Side-chain replacements in a minibinder against a bacterial DinB family protein

The target is a bacterial DinB family protein with the sequence: MCALYGLEEQMTGRLQLLEELKRISENCCRLVSLAGAEHLDYRPQDNMRSLRELGNHLAQIPAIDLTILKGAKENEVQAAERELDRPDPAGWCEVLREGQQELHRYMERLSLDEYENNSGTAFYGRTQTHAQWLLEIITHMYHHRAQFFMYLKLNGYDVSTRTLYQ

The starting design is a minibinder of 74 residues: GLKEAMIEILERFIQKVSSFPIKAMAEVALDGAENMNKTNKEMEKIMDAVNEVAGDEFKDFKKEFDEALKKDEE

The two are predicted to dock like this:
Amino acid sequence: MCALYGLEEQMTGRLQLLEELKRISENCCRLVSLAGAEHLDYRPQDNMRSLRELGNHLAQIPAIDLTILKGAKENEVQAAERELDRPDPAGWCEVLREGQQELHRYMERLSLDEYENNSGTAFYGRTQTHAQWLLEIITHMYHHRAQFFMYLKLNGYDVSTRTLYQ
Amino acid sequence: GLKEAMIEILERFIQKVSSFPIKAMAEVALDGAENMNKTNKEMEKIMDAVNEVAGDEFKDFKKEFDEALKKDEE
């Protein structure tokens, strides 16, 4: 009885979000790998990230947001971002995979009580439970994936829904 | 003009959509429309991207945009 209930509960909350994190991470790796070297310095406007800066930012989300929820100060976050910067999509995919795996392990190891009731506070003042943080990180990735897709479309790439949903 | 139509269309669509992936695409498109200078060709590419991601849910909204684009170019 308890073992069956435990398995069912694992499939409905944290487990669902961790599976989604894996899917979005794999999809983002496929998406960023489409970027040609000739477009890496493209910006839609001078005050927006380049495609290279956006690729790095997207790839760093799992690792950096985990660092933030664990209480890192702003200068520590900035240093981590510099350490994780890569020149090309292959490097972005490595950063993304490693960050996704680290975030997965961190969230998976929490007791149910720790996951649902313990909070992390970002250096910019926001306090959220671990469950809220995991959802926030996933939505953060969806936002920047959408930006990356849009940058490619504006540069005439033949990207499709197959790219985003597979 | 076309920019104002694009913004209005996207705002209405965002209020109706529940899918995070679809909503994110529409929100990025809205930010582009509000905060950037875009040519009609660029606006069309952006709305095409939203249409591709959103599928049937965006069909009527895309039609509204296409009519606004045609009118603006007349």

Every structure and outcome described here is a computed prediction, and none is a laboratory measurement.

The first variant, F20Q in the binder's second helix, scores far below the starting design. F20 lies against target residues T139 and Y142, whereas with glutamine the binder can no longer be placed on the target with confidence, so there are no new contacts to compare. A likely reason is that the threonine methyl group and the tyrosine ring need a nonpolar partner, and an amide is costly to take out of water. The starting design remains the running best.

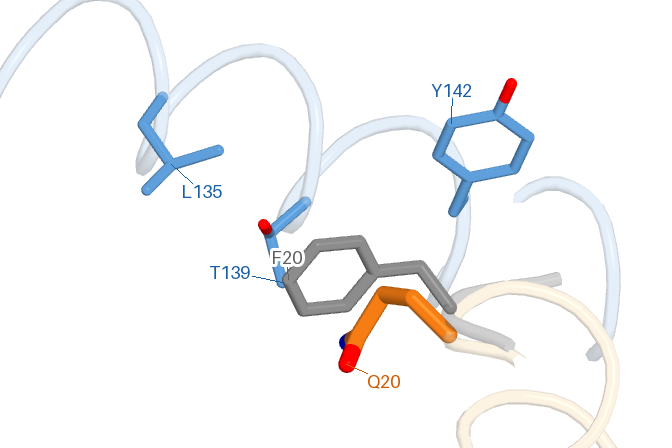
F20Q is shown near target L135, T139 and Y142, with the old side chain in gray, the new one in orange and the target's residues in blue. Each close-up shows one of several predicted models, with close polar atoms joined by dashes; only those that persist from model to model count as bonds in the text.

M25W, further along the same helix, brings a large predicted loss. The methionine rests on a nonpolar patch made of target A146, F149 and M150, and the tryptophan variant yields no reliable bound arrangement. Methionine can bend to follow a surface, while the broad, rigid indole of tryptophan is probably too large for this space. M25 stays.

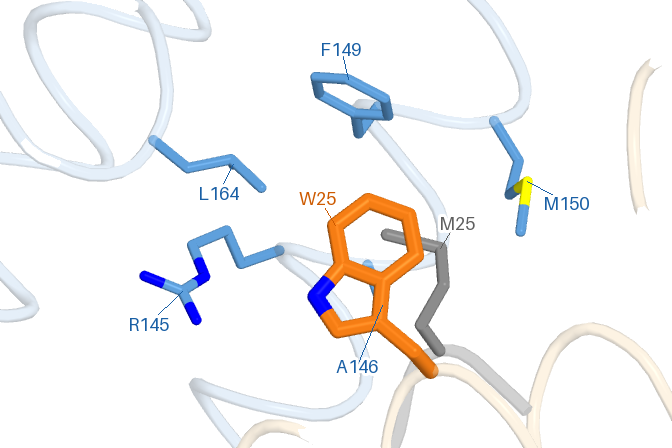
M25W is shown with target R145, A146, F149, M150 and L164.

With G32M, also in the second helix, the modelled interface improves greatly. Glycine has no consistent contact with the target, but methionine reaches target M150, Y151 and L154. The new side chain appears to cover hydrophobic surface that was going unused, and it may also steady the helix, since methionine favors that conformation much more than glycine does. G32M is carried forward into the running best.

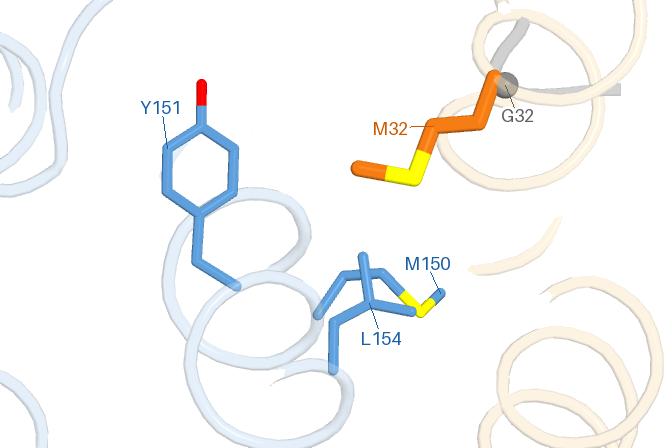
G32M is shown beside target M150, Y151 and L154.

V28D scores far below the running best and is dropped. The valine, a helical turn from binder M32, sits against target A146 and Q147, while aspartate forms hydrogen bonds to target H143 and Q147. The surroundings shift as well: binder P21 and A24 pick up target T139 and H143 respectively, and binder D31 gains a hydrogen bond to target Q45. Meanwhile binder F20 loses target Y142, binder M25 loses target F149, and binder M32 loses target Y151. The added hydrogen bonds seem not to repay the cost of burying a charge and disturbing the nonpolar contacts along the helix.

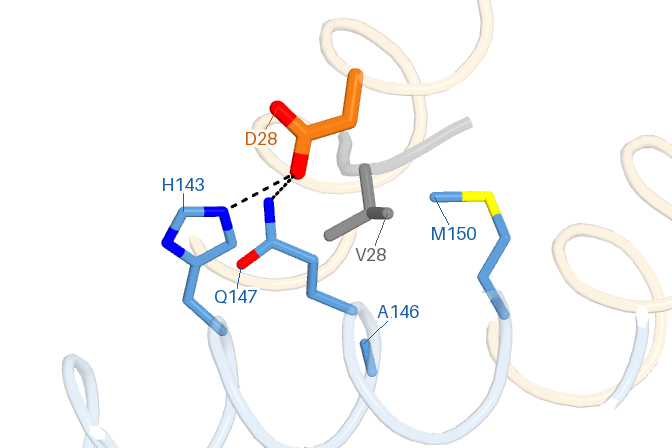
V28D is shown among target H143, A146, Q147 and M150.

In the binder's third helix, V53I leaves the prediction essentially unchanged. Valine touches target F149 and T161, and isoleucine keeps F149 while trading T161 for L164. Both are branched and nonpolar, and the extra carbon seems to move the contact without strengthening it. The running best keeps V53.

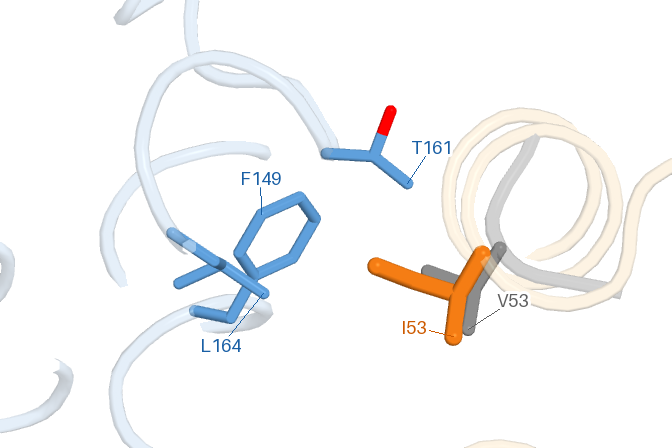
V53I is shown with target F149, T161 and L164.

The replacement K45I, in the same helix, gives a predicted gain. Lysine meets only target L154, whereas isoleucine lies against both K153 and L154 of the target. Elsewhere, binder E42 comes into contact with target L154 and binder V53 loses its contact with target F149. A compact hydrocarbon side chain plausibly suits the leucine better, and removing a positive charge near target K153 may help too. K45I joins G32M in the running best.

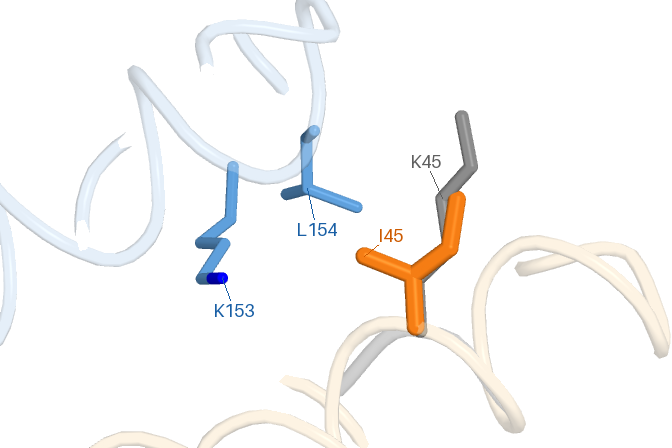
K45I is shown next to target K153 and L154.

F20W scores level with the running best. Tryptophan retains the phenylalanine's contacts with target T139 and Y142 and spreads onto target L17, L135 and I138. The position evidently tolerates a larger hydrophobic ring, but the contacts do not explain why the wider footprint earns nothing. The replacement is not adopted.

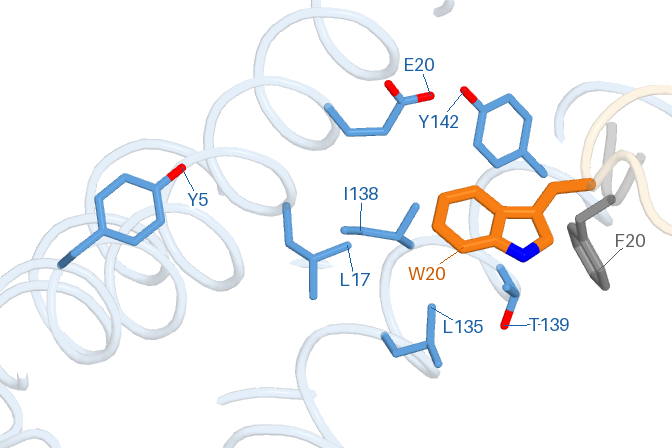
F20W is shown with target residues including L17, L135, I138, T139 and Y142.

When the third helix takes E52G, the modelled interface deteriorates. Glutamate forms a salt bridge with target K153 and leans on target S160. Glycine gives up both and makes only a backbone hydrogen bond to target T161. The missing charge pair is a likely cause, although glycine could also loosen the helix, and this variant alone cannot separate the two effects. E52 is retained.

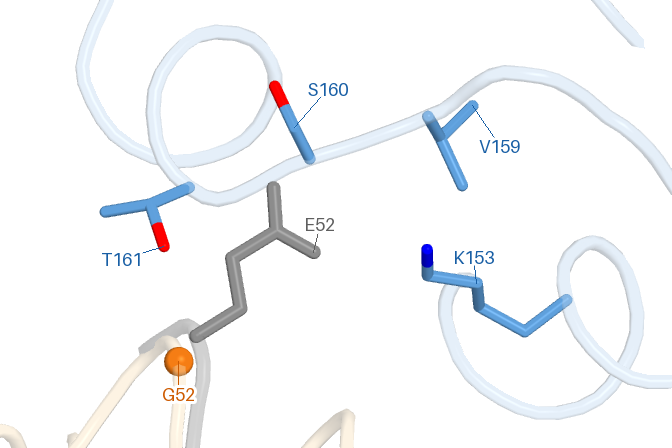
E52G is shown with target K153, V159, S160 and T161.

E52A, at the same position, is also a predicted loss. Alanine just grazes target T161, with neither the salt bridge to target K153 nor the contact with target S160. Because alanine is a good helix former, backbone flexibility is unlikely to account for both results. Together they suggest that the glutamate side chain itself matters, probably through its charge, and it stays in the running best.

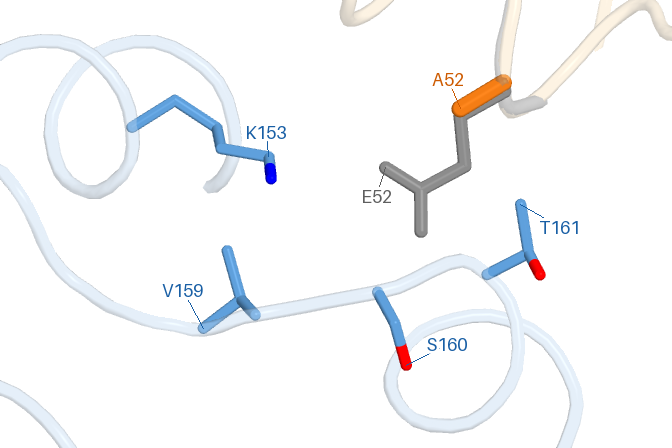
E52A is shown beside target K153, V159, S160 and T161.

N35Y, at the end of the second helix, makes no appreciable difference to the prediction. In the running best the asparagine only brushes target Q45, and the tyrosine variant makes a backbone hydrogen bond to that residue. Such a bond needs no aromatic ring, which may be why the larger side chain adds nothing. N35 remains.

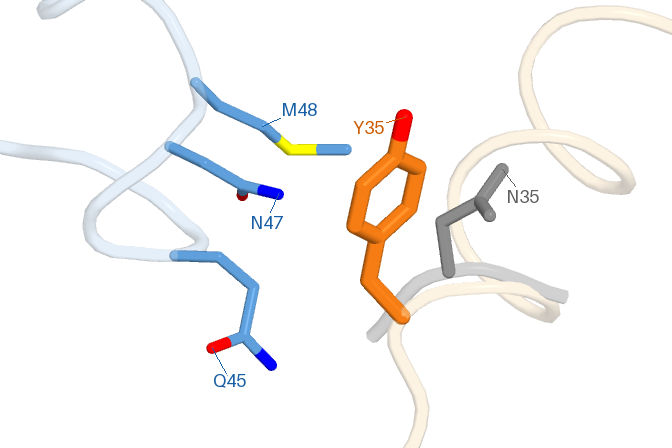
N35Y is shown near target Q45, N47 and M48.

The A24R variant scores below the running best. Alanine, in the second helix, sits against target Y142. Arginine keeps that contact, extends to target H143 and forms a hydrogen bond with target T139, so the contacts alone do not account for the loss. One possibility is that confining a long, charged side chain so close to the target costs more than its interactions return. Alanine is kept.

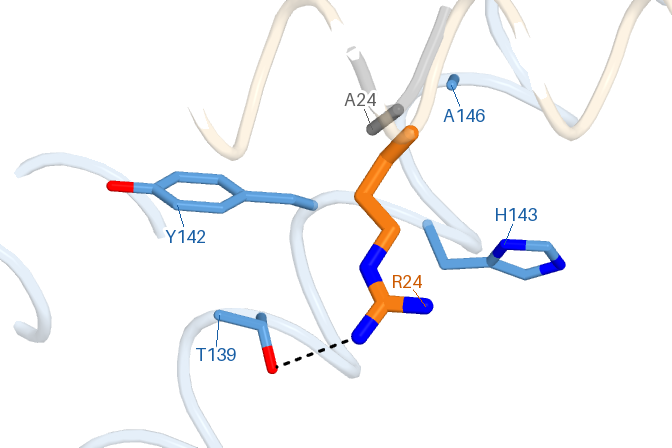
A24R is shown with target T139, Y142, H143 and A146.

A predicted gain follows from F20L. Phenylalanine touches target T139 and Y142, and leucine touches only Y142, so the benefit does not come from any added contact. Set beside the glutamine and tryptophan variants, this suggests that binder position 20 needs hydrophobic character more than bulk. Leucine may fit the tyrosine more comfortably or support the helix better. F20L is carried forward with G32M and K45I.

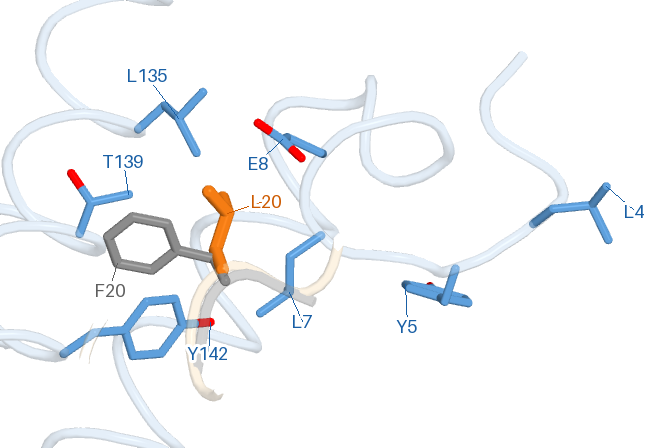
F20L is shown with target residues including L135, T139 and Y142.

M32F produces neither a predicted gain nor a loss. Phenylalanine covers target M150, Y151 and L154 as methionine does, and also reaches target M48 in a loop. Given the large step from glycine to methionine, what seems to count is filling this site with a sizeable nonpolar group, whether flexible or aromatic. The running best continues with M32.

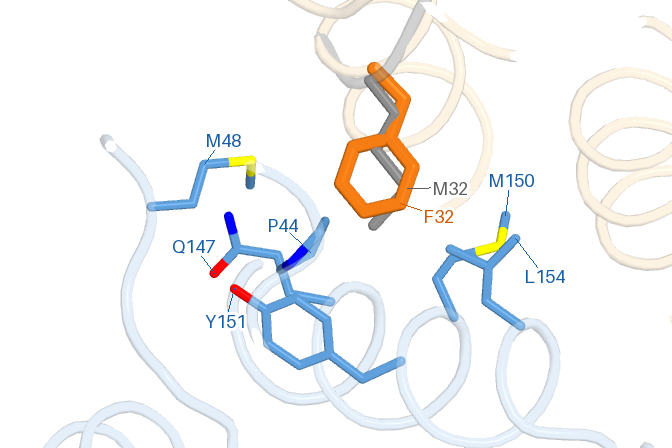
M32F is shown among target P44, M48, Q147, M150, Y151 and L154.

With P21I in the second helix, the modelled interface holds steady. Proline rests against target Y142, and isoleucine keeps that contact while adding target Y165. The proline ring therefore appears dispensable, though the longer reach of isoleucine brings no evident benefit. P21 is left in place.

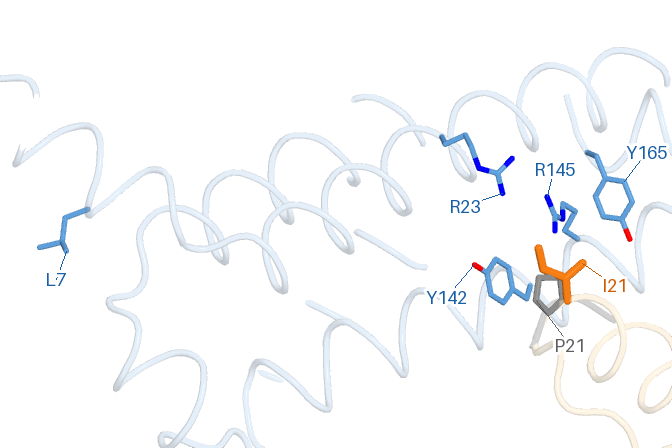
P21I is shown with target residues including Y142, R145 and Y165.

V28I scores about the same as the running best and is not taken up. Valine here contacts target H143, A146 and Q147, and isoleucine adds target M150, while binder N37 gains a backbone hydrogen bond to target Q45. The contrast with aspartate suggests that this position accepts a little more volume provided the side chain stays nonpolar.

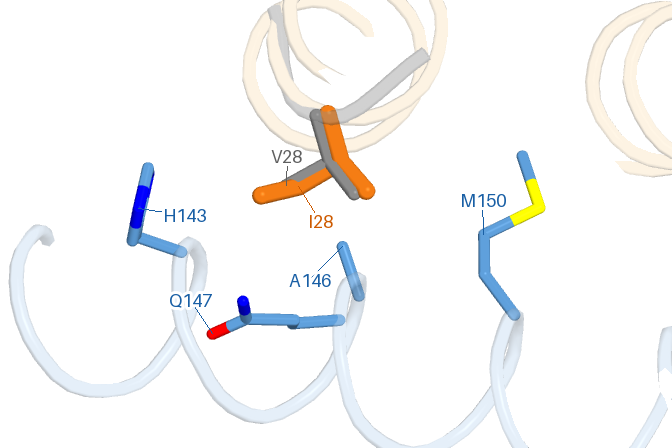
V28I is shown beside target H143, A146, Q147 and M150.

The modelled interface improves with E42Q, in the third helix. Glutamate and glutamine both lie against target L154, and the visible difference is elsewhere, in a backbone hydrogen bond from binder loop residue N37 to target Q45. That bond also appears with V28I without any gain, so it is unlikely to be the whole explanation. Glutamine has nearly the shape of glutamate without the charge, which may be easier to accommodate beside a leucine. E42Q becomes part of the running best.

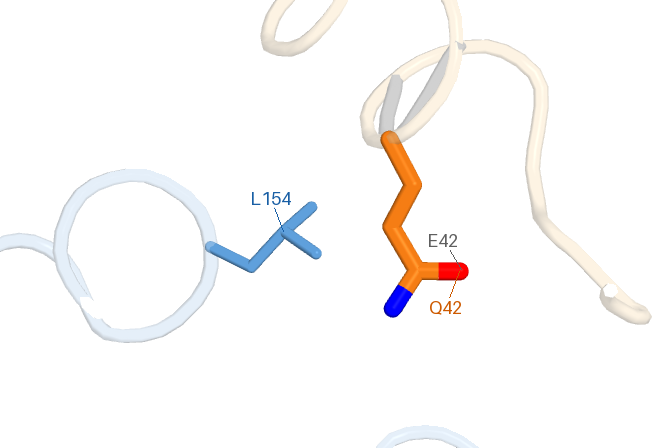
E42Q is shown next to target L154.

M25F comes out on a par with the running best. Phenylalanine preserves the methionine's contacts with target A146 and F149 and exchanges target M150 for L164, while binder M32 loses touch with target L154. An aromatic ring is thus acceptable here, which points to size or shape as the trouble with tryptophan, although that replacement was made in the starting design. Methionine is retained.

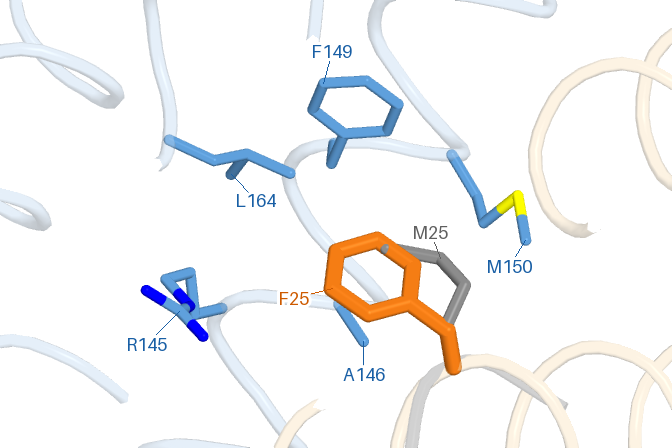
M25F is shown with target R145, A146, F149, M150 and L164.

I46Y, in the third helix, causes a large predicted loss. Tyrosine meets the same target residues as isoleucine, M150 and L154. Around it, binder Q42 loses target L154 and binder M36 gains target Q45, modest changes that do not by themselves explain so large an effect. The long ring and its polar hydroxyl may fit poorly on a patch that binder M32 also uses. I46 stays.

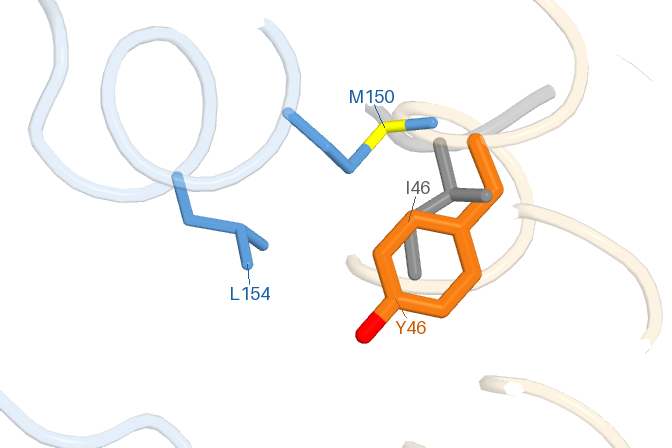
I46Y is shown against target M150 and L154.

The best design overall carries F20L, G32M, E42Q and K45I. It scores far above the starting design, and its interface is predicted with confidence.

Its sequence is: GLKEAMIEILERFIQKVSSLPIKAMAEVALDMAENMNKTNKQMEIIMDAVNEVAGDEFKDFKKEFDEALKKDEE

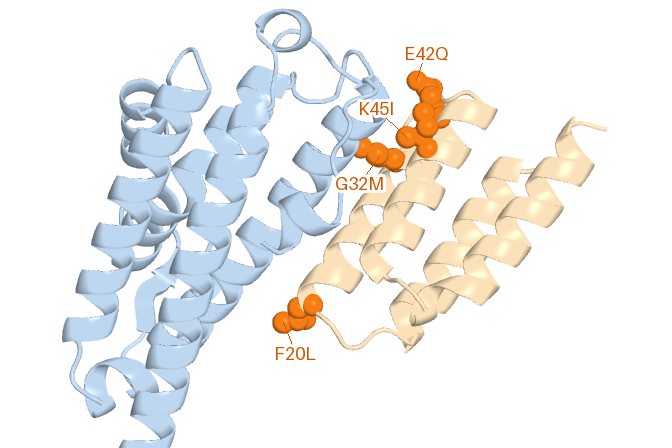
The whole final complex is shown with the target in pale blue, the binder in pale orange and the side chains that differ from the start as orange spheres.

For this target, the predictions favor a binder that lays nonpolar side chains along the helical surface from target Y142 to L154. On the binder's second helix, L20, P21 and A24 gather around target Y142, M25 and V28 cover the region around target A146, and M32 spans target M150, Y151 and L154. A substantial hydrophobic residue at binder position 32 gives the largest predicted gain, with methionine and phenylalanine serving about equally. Leucine is the best of the residues tried at binder position 20, and alanine is preferred to arginine at 24. Proline or isoleucine suits 21, methionine or phenylalanine suits 25, and valine or isoleucine suits 28.

On the binder's third helix, the predictions favor uncharged residues around target L154, namely glutamine at 42 and isoleucine at 45 and 46, along with valine or isoleucine at 53 near target F149. The charge worth keeping is binder E52, which pairs with target K153. Binder residues 35 to 37 meet the target loop around Q45 through backbone hydrogen bonds and the M36 side chain, and tyrosine at 35 offers no advantage.

The predictions disfavor a polar or charged residue in the binder's hydrophobic row, as with glutamine at 20, arginine at 24 or aspartate at 28. They also disfavor tryptophan at 25, tyrosine at 46, and cutting E52 back to alanine or glycine. Extra contacts or hydrogen bonds are a poor guide on their own, since several variants add them and score the same or lower.